Scientist: The target is the RNA polymerase sigma factor 70 region 4 type 2 domain-containing protein from Brevundimonas sp.: MTTPKSRPKRRRARSSADVLKAAILRLPTNLRDVFVLHRFGGLTYGEIGSHLGIAPDAAEAAFATALARLARTVRICEE

The starting antibody Fv, with heavy (HC) and light (LC) chains each numbered sequentially, is: VH: QVQLQESGPGLVKPSETLSLTCTVSGFSLTSYPMHWVRQAPGKGLEWLGVIIHGGRTLYNTPFTSRLTISVDTSKNQFSLKLSSVTAADTAVYYCARRERPVIIHWGQGTLVTVSS VL: EIVLTQSPDFQSVTPKEKVTITCRASQSVGKSLHWYQQKPDQSPKLLIKHASESVSGIPSRFSGSGSGTDFTLTINSLEAEDAATYYCQQYWGSSQTFGQGTKLEIK

Predicted structure:
Amino acid sequence: MTTPKSRPKRRRARSSADVLKAAILRLPTNLRDVFVLHRFGGLTYGEIGSHLGIAPDAAEAAFATALARLARTVRICEE
Amino acid sequence: QVQLQESGPGLVKPSETLSLTCTVSGFSLTSYPMHWVRQAPGKGLEWLGVIIHGGRTLYNTPFTSRLTISVDTSKNQFSLKLSSVTAADTAVYYCARRERPVIIHWGQGTLVTVSS
Amino acid sequence: EIVLTQSPDFQSVTPKEKVTITCRASQSVGKSLHWYQQKPDQSPKLLIKHASESVSGIPSRFSGSGSGTDFTLTINSLEAEDAATYYCQQYWGSSQTFGQGTKLEIK
Repeated sequence: MTTPKSRPKRRRARSSADVLKAAILRLPTNLRDVFVLHRFGGLTYGEIGSHLGIAPDAAEAAFATALARLARTVRICEE
Repeated sequence: QVQLQESGPGLVKPSETLSLTCTVSGFSLTSYPMHWVRQAPGKGLEWLGVIIHGGRTLYNTPFTSRLTISVDTSKNQFSLKLSSVTAADTAVYYCARRERPVIIHWGQGTLVTVSS
Repeated sequence: EIVLTQSPDFQSVTPKEKVTITCRASQSVGKSLHWYQQKPDQSPKLLIKHASESVSGIPSRFSGSGSGTDFTLTINSLEAEDAATYYCQQYWGSSQTFGQGTKLEIK
């Protein structure tokens, strides 16, 4: 089976927002849930912990891990 | 403009239920965590509780059996009920809106006196 | 329950001096701590967020530092309008408790 070469997509510079959104969607679920609740939902680590059934320090650690992964991804794509 | 105004009876008898309403404008109550904080005359600030996303409430431990916090979105009203009051519940009561983890927008406060 | 203990409870201060107020938490709160100022008959006003972050509209003489259990609010050159009560507030746990307050008065 031969596939015709698809027409190249029009390339545009990815904004940091586009790269960040994609990176958030690719996070493991436990990290993504904490990141979204804290960064966009405005919940404190204690509130996240109450919501997800985890300790506040586990929520803080998950958020820090998510931030580190997201920062690396954004930096790589900007290069 | 964000506006918050507390209202209620001002005087409550011991053993009765204190009921307060915070009427809001300039934002949707369902979009922001809303807090009650009180301050007894000459004393410090005391956090009572918060209502957050999905209607979940969290109360300061001493108040868990007596405090109810609720929202009526159709009236833009945020409410507090504190049962079985004593003179120790005499205070200025503030409603407040959280913006991210920071309480920035405070009402003017309303004094409630508990006295026979 | 997380208890915040401020020190001192009260301080009489001279204009232009440096003032230091401390807040100690009964367990680590990371950097999840705010500082508020309250003048008589007014609602509290945010001064410092997240232990040390500046707030728009707040004079630069106010600064915060610390993490974990020990936090400091500093007023580097006290002005007369800084006479007020100052509160730390933690937001680490499911409760969002305040310290007992530190009252500053002008000598």

Colleague: Every structure and effect here comes from comparing computed predictions, not from measurement.

Scientist: Does HC R98L, in CDR-H3, strengthen binding to the target?

Colleague: No, predicted binding gets weaker. HC R98 forms a salt bridge with target E47, and with leucine the antibody has no reliable placement. Losing arginine's pairing with that acid is the likely cause. The starting design remains our reference.

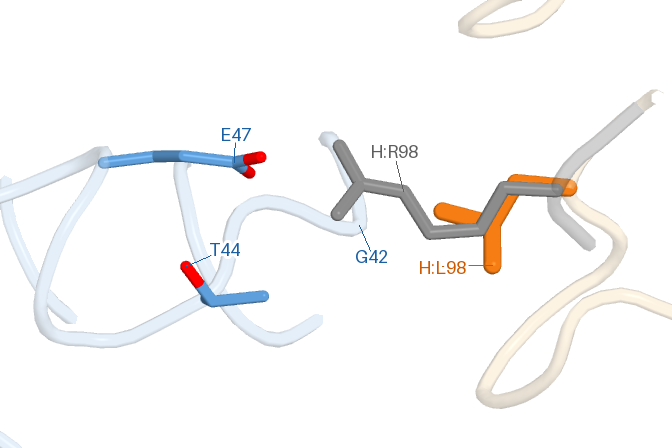
HC R98L is overlaid on the reference pose, with the old side chain gray, the new one orange, and target G42, T44 and E47 blue. Only one of the repeated predictions is pictured each time, with dashes for its possible hydrogen bonds; the description keeps to bonds found in a majority of the models.

Scientist: Would you label HC I52K, in CDR-H2, beneficial, detrimental or neutral?

Colleague: Detrimental, by prediction. HC I52 rests against target L43 and E47, whereas the lysine candidate finds no clear docking position. Despite the nearby acid, a compact hydrophobic side chain seems to suit this spot better.

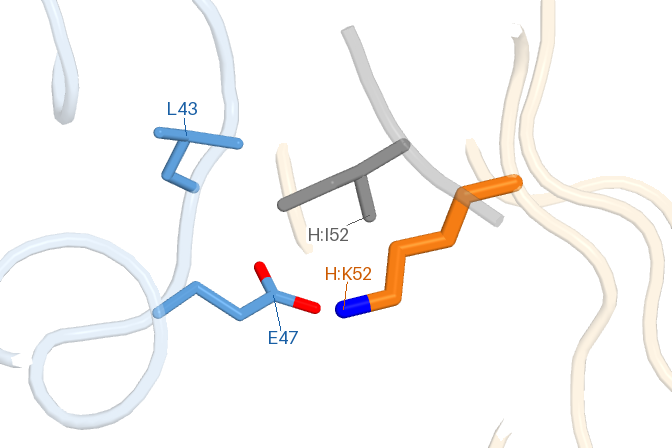
HC I52K is shown with target L43 and E47.

Scientist: If we swap in HC L58F, also in CDR-H2, does the antibody hold on any differently?

Colleague: Yes, it is predicted to hold on better. Leucine contacts target E47, while phenylalanine reaches S50 too, so the ring probably covers more of that helix. Elsewhere, HC H53 now meets target G41, and the LC G93 backbone hydrogen-bonds to target T44. This candidate becomes the reference.

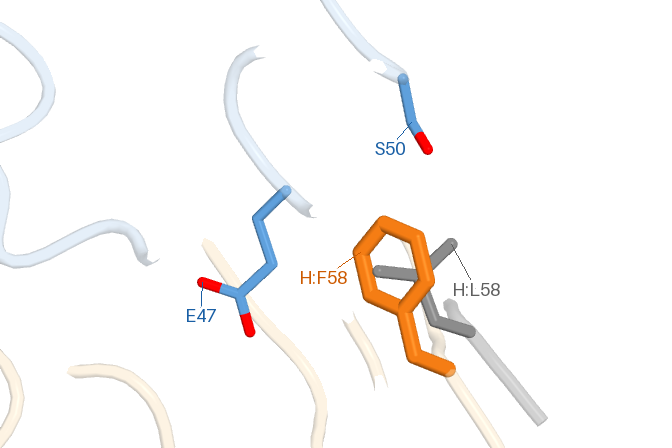
HC L58F is shown with target E47 and S50.

Scientist: How does HC P101T in CDR-H3, together with LC G30S in CDR-L1, fare against the reference?

Colleague: It fares better in the predictions. HC residue 101 trades a faint contact with target G42 for one with H38. LC G30 has no lasting contact, but serine's hydroxyl hydrogen-bonds to target E60. That bond may help, though the two effects can't be separated. Both mutations carry forward.

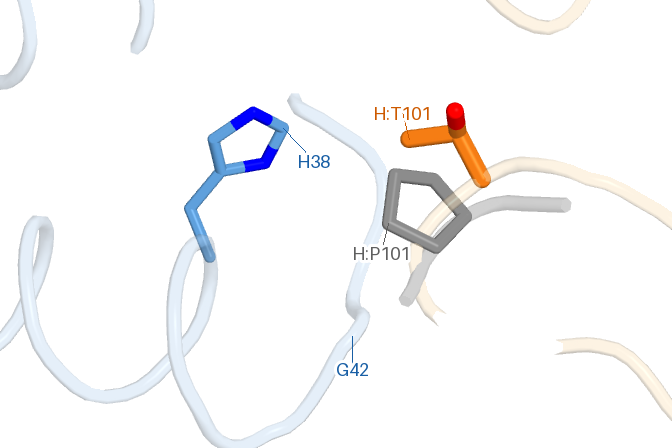
HC P101T is shown with target H38 and G42.

Scientist: Is the effect on affinity of HC V50F in CDR-H2, plus LC Y91T in CDR-L3, positive, negative or null?

Colleague: Strongly negative, as computed. In the reference, HC V50 grazes target E47 and LC Y91 lies against target T44, but this candidate can't be placed with confidence. The bulkier phenylalanine might crowd the interface, although either mutation could be responsible.

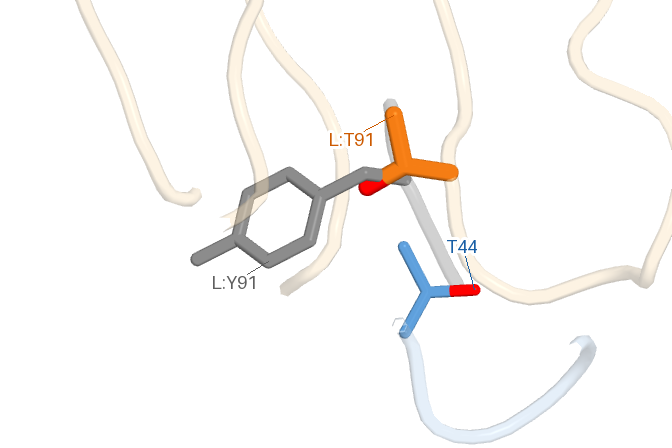
LC Y91T is shown with target T44.

Scientist: Does LC S30N, combined with LC W92N in CDR-L3, strengthen binding?

Colleague: No, predicted binding gets much weaker. LC W92 spreads across target Y45, P56, D57 and E60 and makes a backbone-to-backbone hydrogen bond with G46, while LC S30 bonds to target E60. No dependable pose emerges with the asparagines. A small amide probably can't replace tryptophan's broad ring, but both changes may contribute.

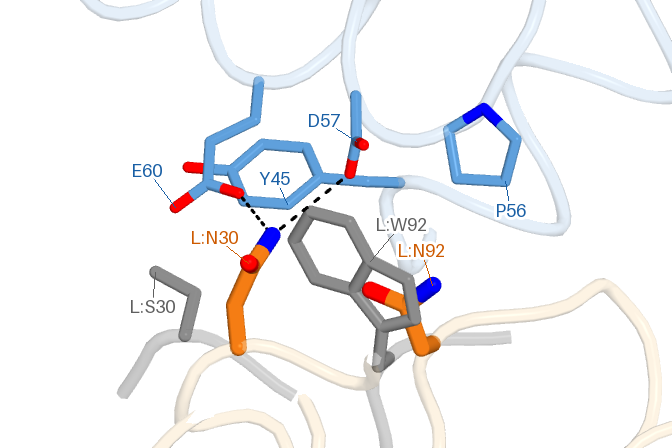
LC W92N and LC S30N are shown with target Y45, P56, D57 and E60.

Scientist: Which label fits HC R98S: beneficial, detrimental or neutral?

Colleague: Detrimental, with a large predicted loss. Arginine hydrogen-bonds to the backbone of target G42 as well as pairing with E47. Serine, presumably too short, keeps no stable contact. LC S94 gains packing against target E47, while HC R56 loses its bond to the backbone of target S50.

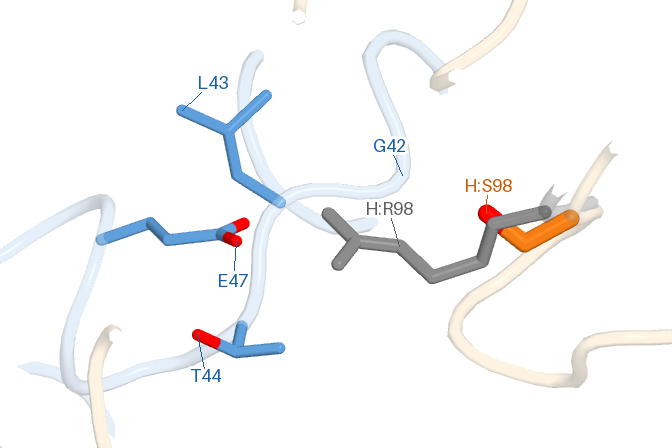
HC R98S is shown with target G42, L43, T44 and E47.

Scientist: With HC I52M and LC S30D swapped in, does the hold change?

Colleague: Yes, the antibody is expected to lose much of its hold. Methionine keeps isoleucine's contact with target L43 and adds E47. Aspartate replaces serine's hydrogen bond with a negative charge beside target E60. Repulsion is a plausible cause, though methionine may also fit poorly.

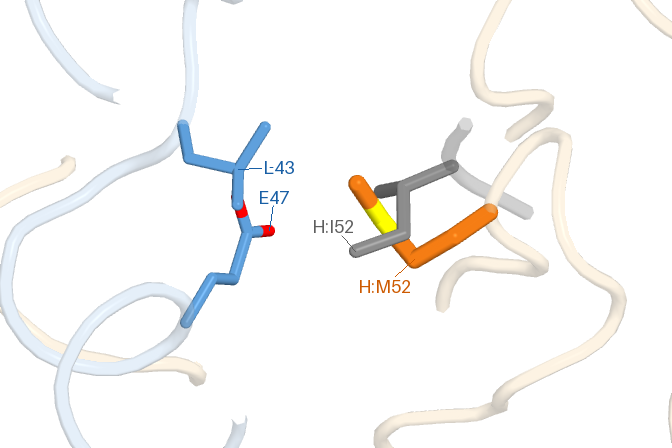
HC I52M is shown with target L43 and E47.

Scientist: How does LC Y91N compare with the reference?

Colleague: It fares better, as modelled. Asparagine sits against target T44 just as tyrosine does, so the ring appears dispensable. HC T101 gains packing with target G42, but the hydrogen bonds from HC R56 to target S50 and from LC G93 to target T44 disappear. These contacts don't readily explain the gain. This is the new reference.

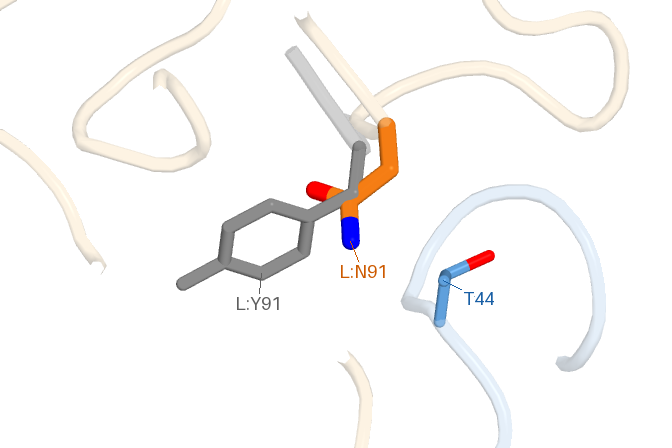
LC Y91N is shown with target T44.

Scientist: Take HC F58V with LC S94F, in CDR-L3. Is the effect on affinity positive, negative or null?

Colleague: Negative, by a wide predicted margin. The antibody docks differently. HC F58 covers target E47 and S50, whereas valine only brushes target N30. LC S94 lightly touches target G46, E47 and S50, whereas phenylalanine settles against target N30, V34, L52 and I54. Removing one ring and adding another may draw the antibody toward that more hydrophobic patch, at the expense of the original fit.

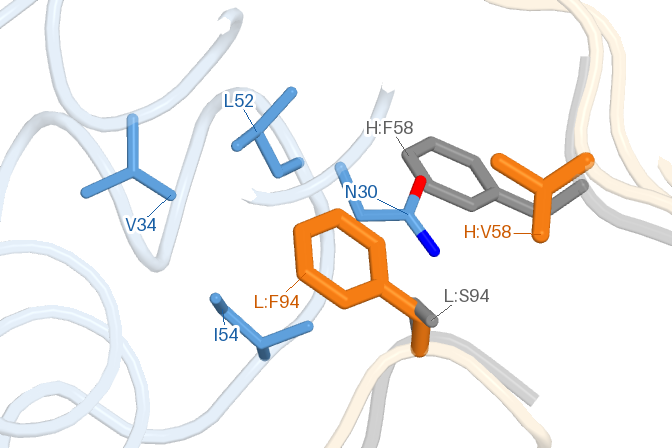
LC S94F and HC F58V are shown with target N30, V34, L52 and I54, with the reference antibody overlaid on the new pose.

Scientist: Does HC T101Y, along with LC G93S in CDR-L3, strengthen binding?

Colleague: Yes, it strengthens predicted binding. HC T101 contacts target G42 and T44, while tyrosine lies against target H38, G42 and L43 and hydrogen-bonds to the H38 backbone. LC residue 93 goes from skimming target T44 and G46 to skimming only G46. Target S50 gains a hydrogen bond from LC S94 and loses packing from HC R56. Tyrosine's mix of ring and hydroxyl looks helpful, but its effect isn't isolated. Both mutations join the reference.

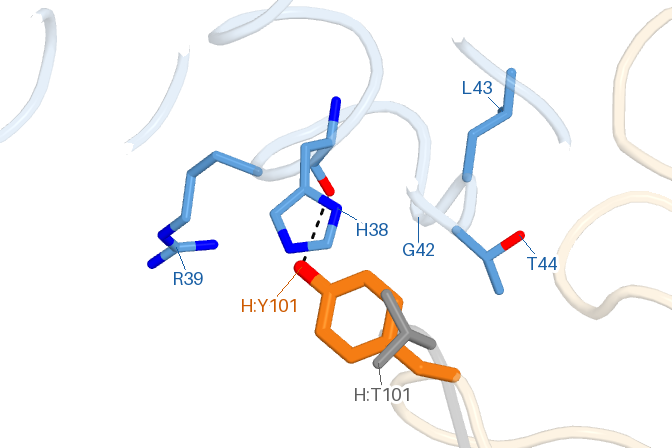
HC T101Y is shown with target H38, R39, G42, L43 and T44.

Scientist: Is HC R98K beneficial, detrimental or neutral?

Colleague: Highly detrimental in the predictions. Lysine keeps both the salt bridge to target E47 and the bond to the G42 backbone, so its own contacts don't explain the drop. However, HC Y101 loses target L43, and LC S94 loses its bond to target S50. Arginine's flat guanidinium group may set a geometry that charge alone can't reproduce.

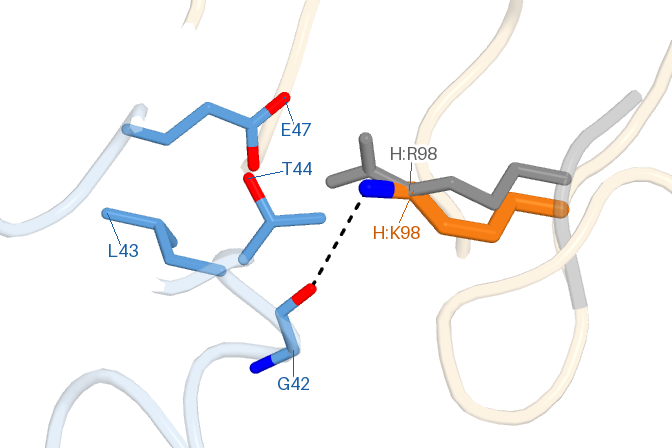
HC R98K is shown with target G42, L43, T44 and E47.

Scientist: If we swap in HC R98Q and HC I104A, both in CDR-H3, is the hold any different?

Colleague: Yes, the modelled hold is far weaker, and no convincing pose remains. Neutral glutamine can't form arginine's salt bridge with target E47, which fits the other losses at this position. HC I104 has no persistent target contact, though alanine there might alter the loop.

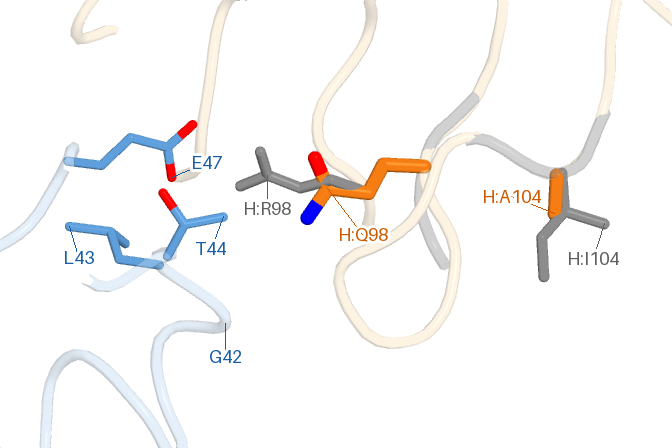
HC R98Q and HC I104A are overlaid on the reference pose, with target G42, L43, T44 and E47.

Scientist: How does LC W92R fare against the reference?

Colleague: It is predicted to fare worse. Arginine keeps the backbone bond to target G46 and the contact with P56, and forms salt bridges with D57 and E60, but gives up Y45. The hydrogen bonds from LC S30 to target E60 and from LC S94 to target S50 also go. Broad aromatic packing seems more valuable here than charge pairing, perhaps because charged groups must shed water to pair.

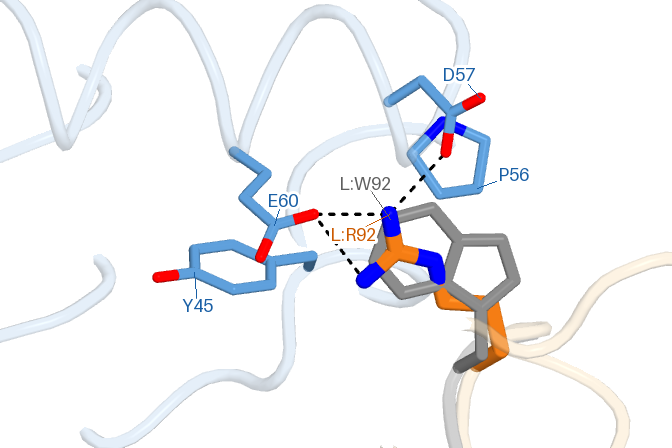
LC W92R is shown with target Y45, P56, D57 and E60.

Scientist: Is LC S30Y with LC W92K positive, negative or null for affinity?

Colleague: The computed effect is very negative. Lysine, like arginine, retains target G46 and P56 and pairs with D57 and E60, but lacks tryptophan's contact with Y45. LC Y30 only grazes target E60, where serine makes a hydrogen bond. Either loss could matter.

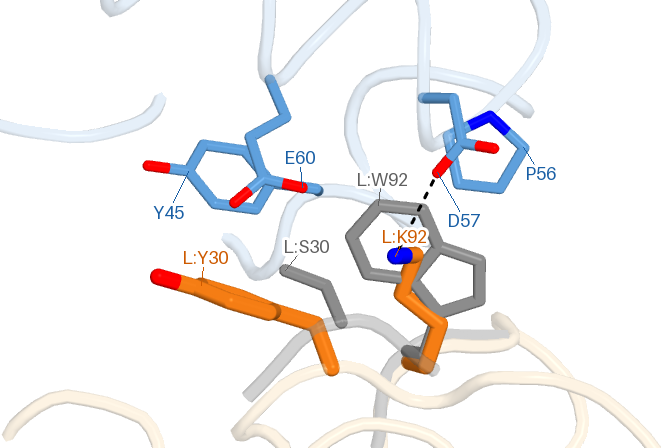
LC W92K and LC S30Y are shown with target Y45, P56, D57 and E60.

Scientist: Does HC I52Y strengthen binding?

Colleague: No, binding is predicted to weaken. Tyrosine keeps isoleucine's contact with target L43, adds packing against E47, and hydrogen-bonds to E47 and the G42 backbone. Meanwhile, LC S94 loses its bond to target S50. The added contacts don't account for the result, though a larger side chain may disturb the surrounding fit.

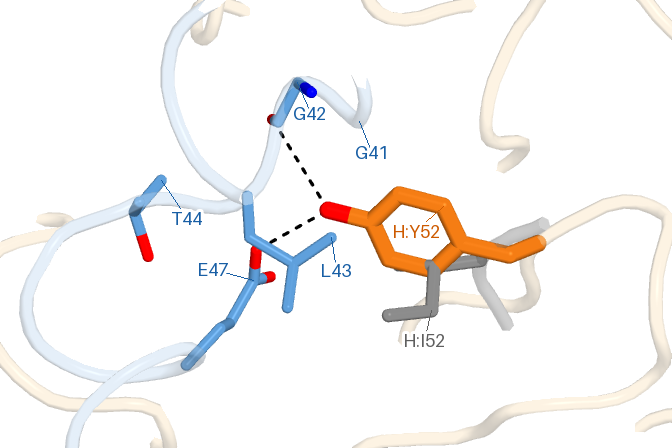
HC I52Y is shown with target G41, G42, L43, T44 and E47.

Scientist: Which candidate ranks best overall?

Colleague: The one carrying HC L58F and P101Y, with LC G30S, Y91N and G93S. It ranks far above the start and has a confidently predicted interface. Its sequence is: VH: QVQLQESGPGLVKPSETLSLTCTVSGFSLTSYPMHWVRQAPGKGLEWLGVIIHGGRTFYNTPFTSRLTISVDTSKNQFSLKLSSVTAADTAVYYCARRERYVIIHWGQGTLVTVSS VL: EIVLTQSPDFQSVTPKEKVTITCRASQSVSKSLHWYQQKPDQSPKLLIKHASESVSGIPSRFSGSGSGTDFTLTINSLEAEDAATYYCQQNWSSSQTFGQGTKLEIK

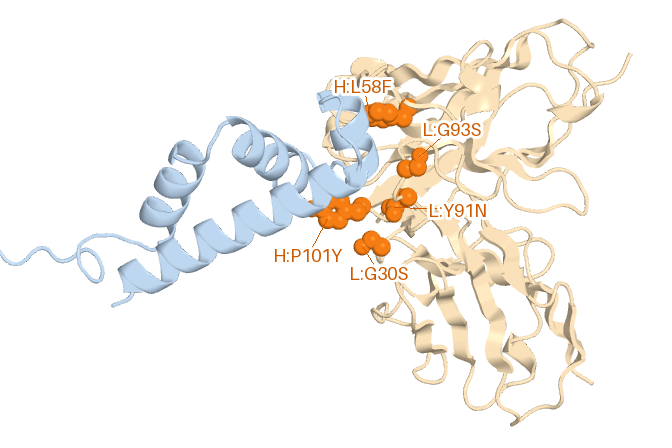
The whole final complex is shown with the target pale blue, the antibody pale orange, and side chains that differ from the start as orange spheres.

Scientist: What does this target want from a binder?

Colleague: The predictions favor arginine at HC 98, linking target E47 with the G42 backbone, and tryptophan at LC 92, covering target Y45, P56, D57 and E60. Around these, they prefer compact isoleucine at HC 52 against target L43, phenylalanine at HC 58 over target E47 and S50, and the smaller, polar asparagine at LC 91 beside target T44.

With evidence only from paired mutations, they also favor tyrosine at HC 101 against target H38, G42 and L43, and small hydroxyl side chains at LC 30 and LC 94, bonding to target E60 and S50 respectively.

They argue against replacing HC R98, even with lysine, against trading LC W92 for a positive charge, and against longer or bulkier residues at HC 52. More tentatively, they disfavor an acid beside target E60 and a large hydrophobic residue at LC 94. Extra salt bridges or hydrogen bonds don't necessarily improve predicted binding here, so each mutation should also be judged by what its neighbors lose.